# Nanobody variants against an Asgard ribonuclease P protein

A loop leucine, flanked by another leucine and a cysteine, marks the site on ribonuclease P protein component 4 from the Asgard group.

Target sequence: MSLKRRREQNKIKKIALERITILLTRADAIYKTDQELALRYGQLARKIAMKARVKIPPKWRVRFCRNCKSFLYPGITARVRLKKSSTHSRLLYTCLLCNERGKRAKVIKPPSEKKT

Starting nanobody: QVQLVESGGALVQPGGSLRLSCAASGFWGSINVIRWYRQAPGKEREWVAAILLKVGATTYEDSVKGRFTISRDDARNTVYLQMNSLKPEDTAVYYCAAVMLEEGGDEYFHDEKEHWGQGTQVTVSS

Backbone model:
């Protein structure tokens, strides 16, 4: 692969990541008022990521249903529940369209202890 | 609170069609999603299809995609499952379930209310 071709591929990936970020940021801003458009933005972001062979940024990665691949909007298209254990807590996202087949989990840190 | 009644189950021959109904009594505007499930004798209940009522998006389990279609009638508070090209493996009790979400005290915590119908029997047999 030539140096020119490698530089061009890197530019394509950077542009794709920027567009994905814009789309998902807009989707999060509008999903309570225009749910259909928010769903379309999420789908488009996923298609861009697949075509450009880039990963969805970590901030949104758990927000895609394992089954239908749609972007998950808490309280609208997904249910969120906290699950606790003795060592950690997890946020469990459940896609309302897919239910059991559409679950995702995110490990979260315990709240920080405050010194008084 | 919402009550759901399924209807339309029948005995049909392979290749036949049925339309199931899921009628809700009240609270239609509060329902986030209607899901269809089925349970064959001796098997676990399995998800079949769903519609997100707030936007009309639908999704289907792979084995029914192209044969089953969800539609709705908001004036009658009813969701339909049109089942075409029926096969013996589609034999099951079909249930609809309504899910309503309420915000808890945090954007990441939701109280869920889930309501089930009593089911309707679909039998596909020669």
């Amino acid at each position: 692969m030539s140096l020119k071709r490698r530089r061009e591929q890197n530019k394509i990936k950077k542009i794709a990541l920027e567009r994905i970020t814009i789309l998902l940021t807009r989707a999060d801003a509008i999903y309570k008022t225009d749910q259909e458009l928010a769903l379309r933005y999420g789908q488009l972001a996923r298609k861009i990521a697949m075509k450009a062979r880039v990963k969805i940024p970590p901030k949104w990665r758990v927000r895609f249903c394992r089954n239908c691949k749609s972007f998950l909007y808490p309280g609208i298209t997904a249910r969120v529940r906290l699950k606790k254990s003795s060592t950690h807590s997890r946020l469990l996202y459940t896609c309302l369209l897919c239910n059991e087949r559409g679950k995702r989990a995110k490990v979260i840190k315990p709240p920080s202890e405050k010194k008084t | 609170q919402v009550q759901l009644v399924e209807s339309g189950g029948a005995l049909v021959q392979p290749g036949g069609s049925l339309r199931l109904s899921c009628a809700a009594s009240g609270f239609w505007g509060s329902i986030n999603v209607i899901r269809w499930y089925r349970q064959a004798p001796g098997k676990e209940r399995e998800w079949v299809a769903a519609i997100l009522l707030k936007v009309g998006a639908t999704t289907y389990e792979d084995s029914v995609k192209g044969r089953f279609t969800i539609s709705r009638d908001d004036a009658r508070n009813t969701v339909y499952l049109q089942m075409n090209s029926l096969k013996p493996e589609d034999t099951a009790v079909y249930y609809c379930a309504a899910v309503m979400l309420e915000e808890g005290g945090d954007e990441y915590f939701h109280d869920e209310k889930e309501h089930w119908g009593q089911g309707t029997q679909v039998t596909v047999s020669s």

Structures and outcomes alike are computed, with nothing measured in the laboratory. Each mutant is compared with the parent, the best design so far. Numbering is sequential along each chain; edited residues belong to the nanobody, and their contact partners to the target.

## Mutant 1: Ile35, Phe108

This mutant has isoleucine in place of Arg35 (CDR1) and phenylalanine in place of Tyr108 (CDR3). Arg35 hydrogen-bonds to the target's Leu96 backbone, while Tyr108 rests against Val80 and Leu91. Computed binding goes down. No reliable pose emerges, but isoleucine's side chain cannot supply arginine's hydrogen bond, a plausible cost.

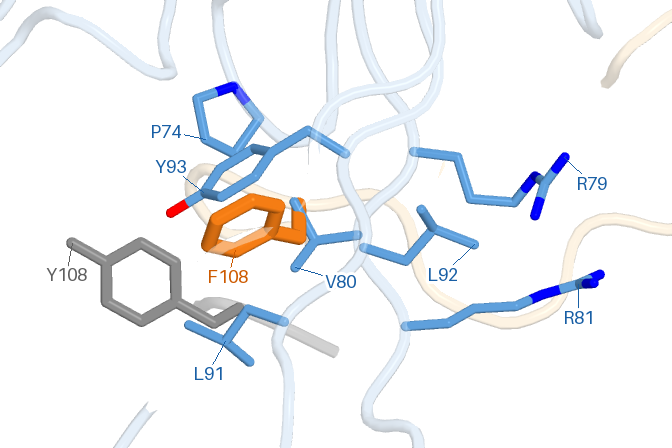
Phe108, overlaid on the parent's pose near target Val80 and Leu91, with old side chains gray, new ones orange and target residues blue. Only one of the repeated predictions is pictured each time, with dashes for its possible hydrogen bonds; a bond that most other predictions lack is treated as absent in the text.

## Mutant 2: Asp32, Phe52, Tyr101

The edits are aspartate in place of Asn32 (CDR1), phenylalanine in place of Leu52 (CDR2) and tyrosine in place of Leu101 (CDR3). Asn32 and Leu52 graze target Ile76; Leu101 lies against Gly75 and Leu96. The calculation strongly disfavors the combination. Its placement is uncertain, though the rings may crowd the target's loops.

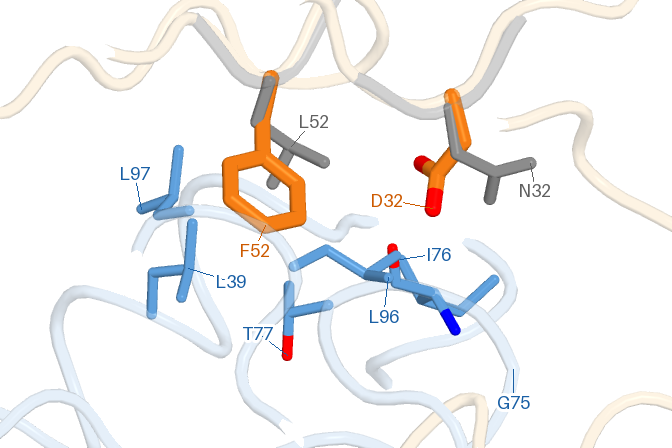
Phe52 and Asp32, overlaid on the parent's pose near target Ile76 and Leu97.

## Mutant 3: Val52, Ile55, Thr110

Here valine stands in place of Leu52, isoleucine in place of Val55 (CDR2) and threonine in place of His110 (CDR3). Leu52 makes only glancing contacts, Val55 meets the target helix at Gln35, Glu36 and Leu39, and His110 covers Pro74 and Gly75. The mutant comes out behind in the prediction, with no dependable pose to explain why.

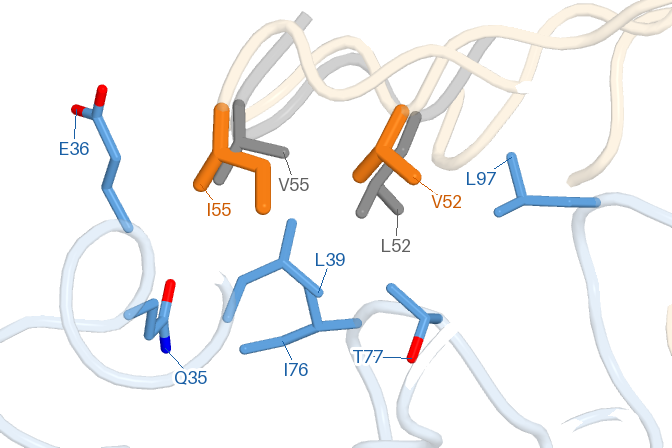
Ile55 and Val52 near target Glu36, Leu39 and Ile76.

## Mutant 4: Met33, Tyr55

Methionine in place of Val33 (CDR1) accompanies tyrosine in place of Val55. The first valine touches target Leu96 and Leu97, the second the helix. The pair is predicted to be damaging. Either larger side chain might fit poorly, although the pose is unresolved.

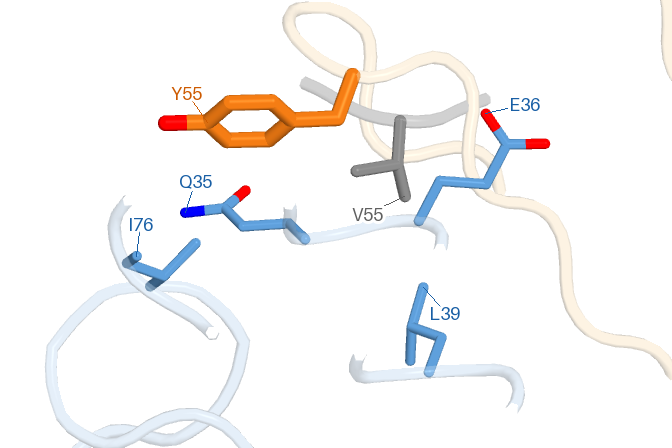
Tyr55 near target Gln35, Glu36 and Leu39.

## Mutant 5: Ile59, Met110

Isoleucine goes in place of Thr59, a CDR2 contact of target Leu97, and methionine in place of His110, which meets Pro74 and Gly75. The calculation disfavors this mutant. Lost polarity could matter, but no trustworthy pose supports that inference.

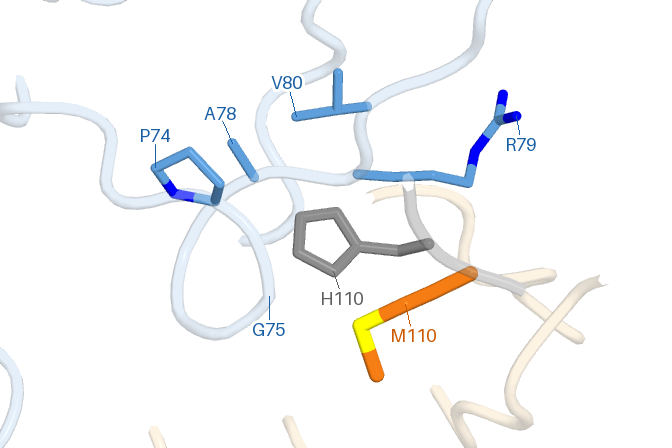
Met110 near target Pro74, Gly75 and Arg79.

## Mutant 6: Asp109, Val112

CDR3 receives aspartate in place of Phe109, which leans on target Arg81 and Leu82, and valine in place of Glu112, which forms a salt bridge with Arg79. The pair is predicted to be advantageous, and this mutant becomes the parent.

Asp109 only brushes Val80 and Arg81, Val112 keeps contact with Arg79 without the salt bridge, and nanobody Lys54 now reaches target Gln35. An acid may suit the neighborhood of Arg81, but neither edit is tested alone.

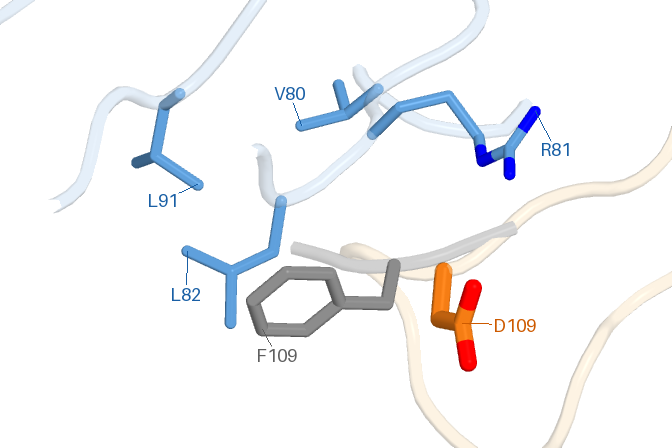
Asp109 near target Val80, Arg81 and Leu82.

## Mutant 7: Met50, Trp101

This mutant carries methionine in place of Ala50 (CDR2), which abuts target Leu97, and tryptophan in place of Leu101, beside Gly75 and Leu96. Computed binding goes down sharply. No convincing pose results; both positions may lack room for added bulk.

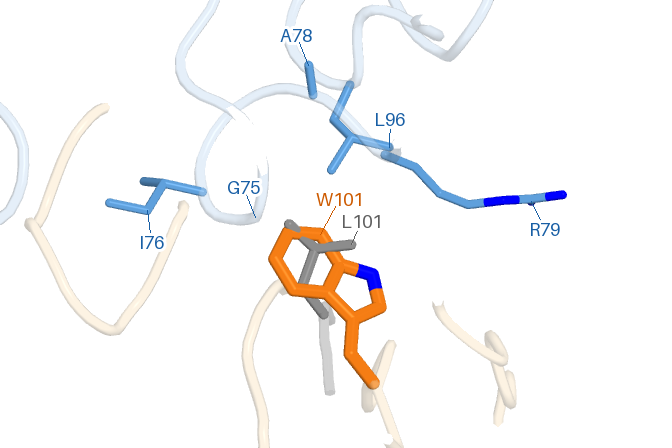
Trp101 near target Gly75 and Leu96.

## Mutant 8: Asn35, Met50

Asparagine in place of Arg35 joins methionine in place of Ala50. The arginine engages the target's Leu96 backbone and Asn99, and the alanine touches Leu97. The mutant falls far behind in the prediction. Its pose is unsettled, but asparagine may be too short, or methionine too large.

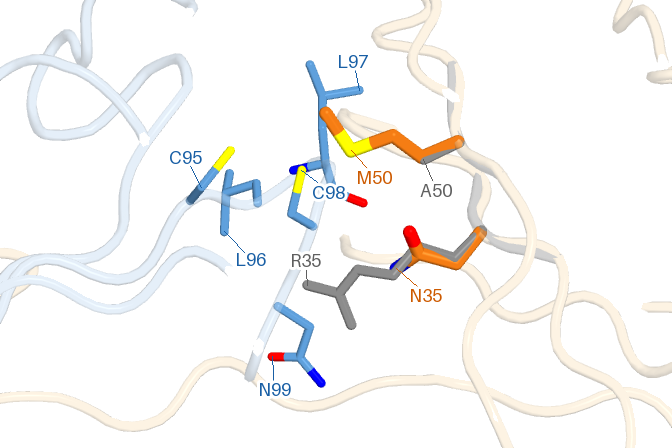
Asn35 and Met50, overlaid on the parent's pose near target Leu96, Leu97 and Asn99.

## Mutant 9: Leu51, Phe101, Asp108

The edits put leucine in place of Ile51 (CDR2), phenylalanine in place of Leu101 and aspartate in place of Tyr108. Ile51 skims target Leu97, Leu101 meets Gly75 and Leu96, and Tyr108 covers Pro74 and Val80. The set is predicted to be severely damaging. Without a reliable pose, crowding at 101 and the missing ring at 108 remain possible causes.

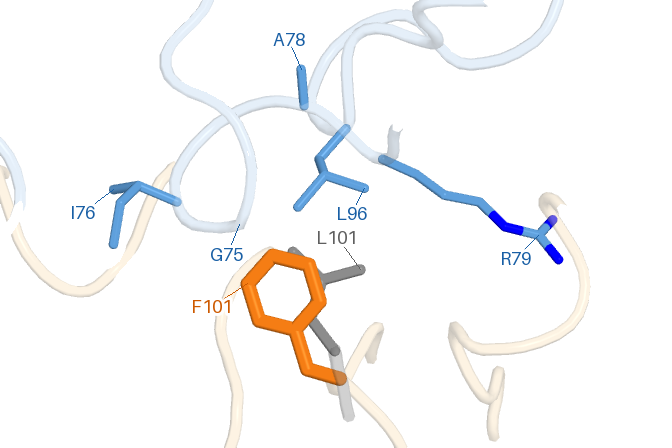
Phe101, overlaid on the parent's pose near target Gly75 and Leu96.

## Mutant 10: Leu55, Phe110

Leucine sits in place of Val55, which touches target Glu36 and Leu39, and phenylalanine in place of His110, which contacts Pro74 and Gly75 and hydrogen-bonds through its backbone to Arg79. The pair is predicted to be tolerated, and the parent stays.

Leu55 adds contact with Gln35; Phe110 keeps Gly75 and bonds backbone to backbone with Val80. Nanobody Asp109 settles against target Arg81, while Tyr108 leaves Val80, so gains and losses may cancel.

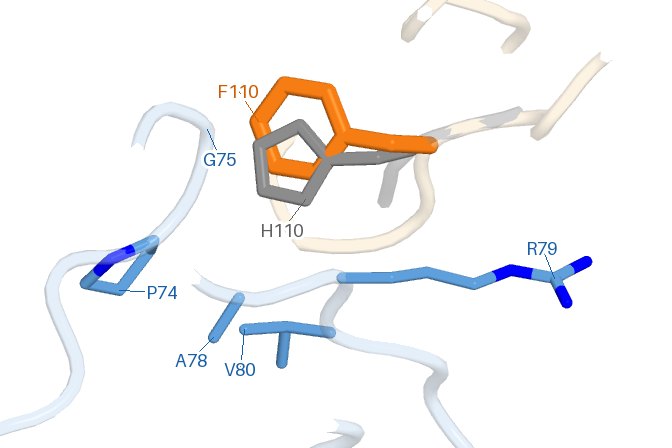
Phe110 near target Gly75 and Val80.

## Mutant 11: Ile35, Met51

Isoleucine in place of Arg35 returns, now with methionine in place of Ile51. Arg35 bonds to the target's Leu96 backbone, whereas Ile51 scarcely reaches Leu97. This mutant is heavily disfavored by the calculation. Its placement is unclear, but suspicion again falls on the lost hydrogen bond.

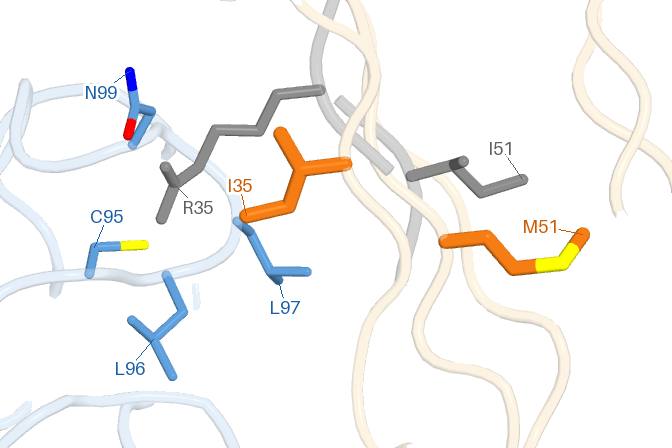
Ile35 and Met51 near target Leu96, Leu97 and Asn99.

## Mutant 12: Ile100, Ile101

CDR3 takes isoleucine in place of both Met100, which has no consistent partner, and Leu101, which touches target Gly75 and Leu96. Computed binding is essentially unchanged, and neither edit is kept. Ile100 likewise lacks a partner, and Ile101 preserves both contacts, probably because it matches leucine in size and character.

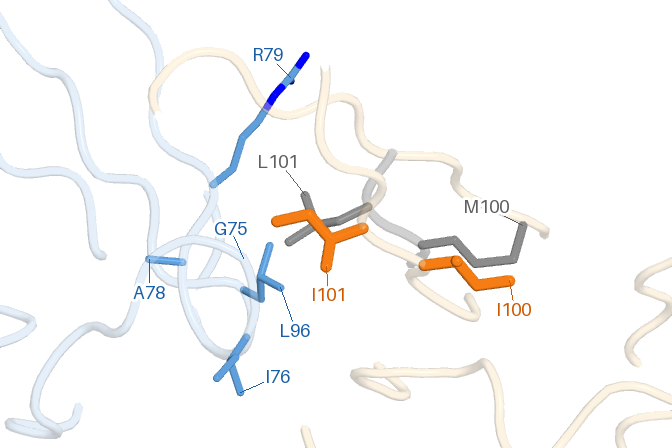
Ile101 and Ile100, shown with target Gly75 and Leu96.

## Mutant 13: Tyr57, Val101, Tyr113

This mutant has tyrosine in place of Ala57 (CDR2), valine in place of Leu101 and tyrosine in place of Lys113 (CDR3). Ala57 just grazes target Leu97, Leu101 meets Gly75 and Leu96, and Lys113 has no lasting contact. It comes out far ahead in the prediction and becomes the parent.

Tyr57 nestles among target Leu39, Gln43, Ser70 and Leu97, hydrogen-bonding to Ser70. Val101 touches its partners only lightly, and Tyr113 finds no stable one. Nanobody Arg35 and Val112 gain contact with Leu97 and Leu96 respectively, while nanobody Trp47 and Val55 lose some packing. A ring bridging the target's helix and loops is the likeliest explanation, though the three edits arrive together.

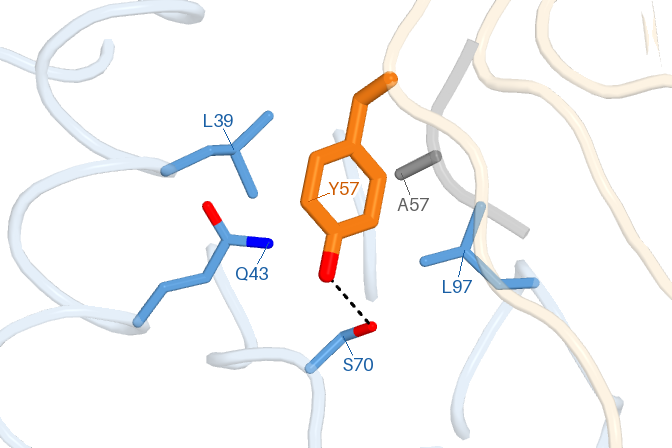
Tyr57 among target Leu39, Gln43, Ser70 and Leu97.

## Mutant 14: Gln57, Glu110

Glutamine goes in place of the bridging Tyr57, and glutamate in place of His110, which contacts target Gly75 and Arg79. Computed binding goes down. Gln57 hydrogen-bonds to Gln43 and Ser70, and Glu110 to the Gly75 and Val80 backbones. These bonds may not repay the ring's lost packing against Leu39 and Leu97, although the new charge could also contribute.

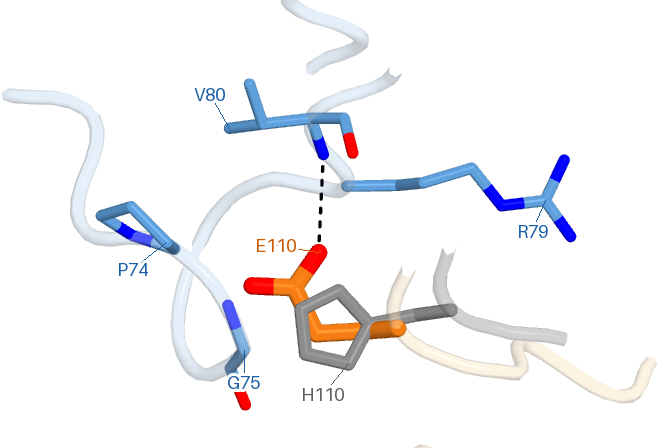
Glu110 near target Gly75, Arg79 and Val80.

## Mutant 15: Ile101, Asp102

CDR3 has isoleucine in place of Val101, which brushes target Gly75 and Leu96, and aspartate in place of Glu102, which lacks a regular partner. The prediction puts this mutant level with the parent, which is retained. Ile101 restores closer packing, and nanobody Asp109 bonds to the target's Leu82 backbone. Nanobody Glu107 loses its hydrogen bond to target Tyr31, perhaps offsetting both.

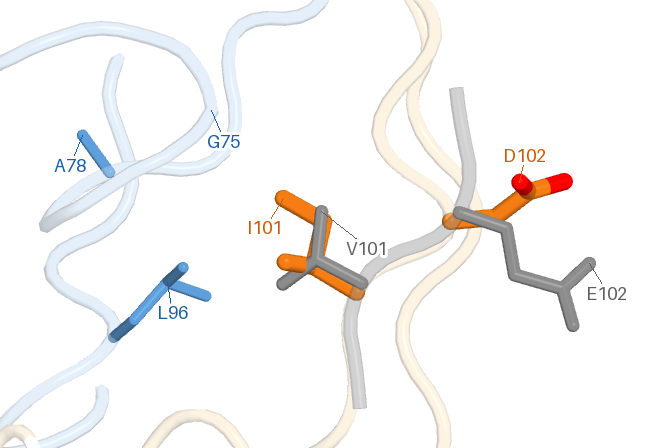
Ile101 and Asp102, shown with target Gly75, Ala78 and Leu96.

## Mutant 16: Lys35, Tyr114

Lysine in place of Arg35 accompanies tyrosine in place of Glu114 (CDR3). Arg35 engages target Leu96, Leu97 and Asn99, while Glu114 only skims Asn99. The pair is predicted to be damaging.

Lys35 bonds to the Leu96 and Cys98 backbones but loses Asn99, Tyr114 meets Glu100, and nanobody Glu107 loses its bond to target Tyr31. Lysine's amine may imperfectly replace arginine's broad guanidinium group, though the second edit clouds that reading.

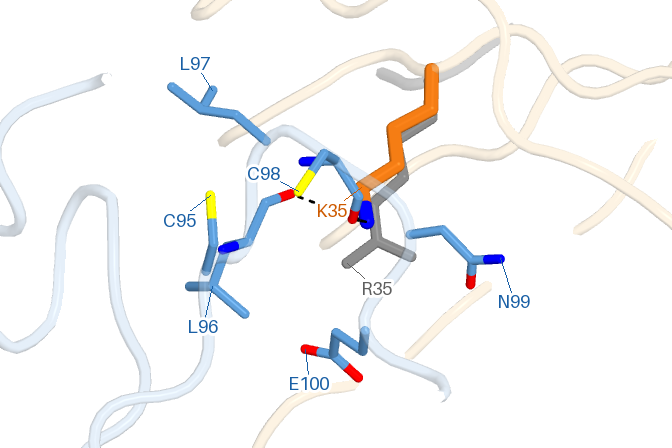
Lys35 near target Leu96, Cys98 and Asn99.

## The resulting design

Mutant 13 is the best overall, carrying Tyr57, Val101, Asp109, Val112 and Tyr113. Its computed binding is far above that of the start, and its interface is predicted with moderate confidence.

Final sequence: QVQLVESGGALVQPGGSLRLSCAASGFWGSINVIRWYRQAPGKEREWVAAILLKVGYTTYEDSVKGRFTISRDDARNTVYLQMNSLKPEDTAVYYCAAVMVEEGGDEYDHDVYEHWGQGTQVTVSS

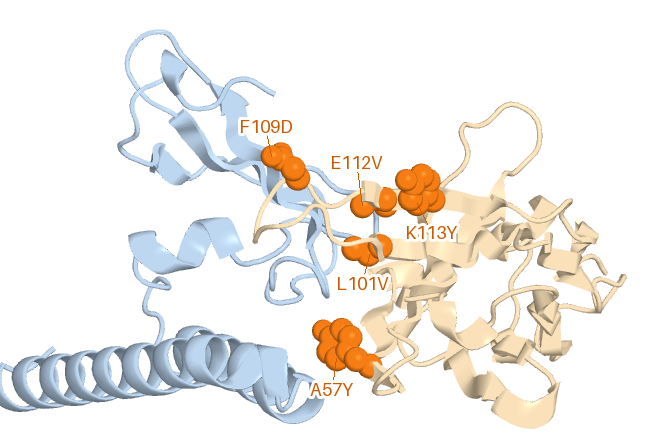
The final complex, with the target pale blue, the nanobody pale orange and side chains that differ from the start as orange spheres.

The predictions favor a binder that surrounds target Leu97, here with Val33, Arg35, Trp47, Ala50, Tyr57 and Thr59. They point to arginine at 35, reaching the target's Leu96 backbone, and to a hydrogen-bonding aromatic at 57. Nanobody Tyr108, Asp109, His110 and Val112 line the target surface around Arg79 and Val80, where a salt bridge from 112 appears dispensable and phenylalanine is tolerated at 110. Nanobody position 101 accepts leucine, isoleucine or valine, and 55 accepts valine or leucine.

The calculations argue against replacing Arg35, putting an aromatic ring at 101 or installing methionine at 50. Because every mutant combines edits, these preferences remain inferences.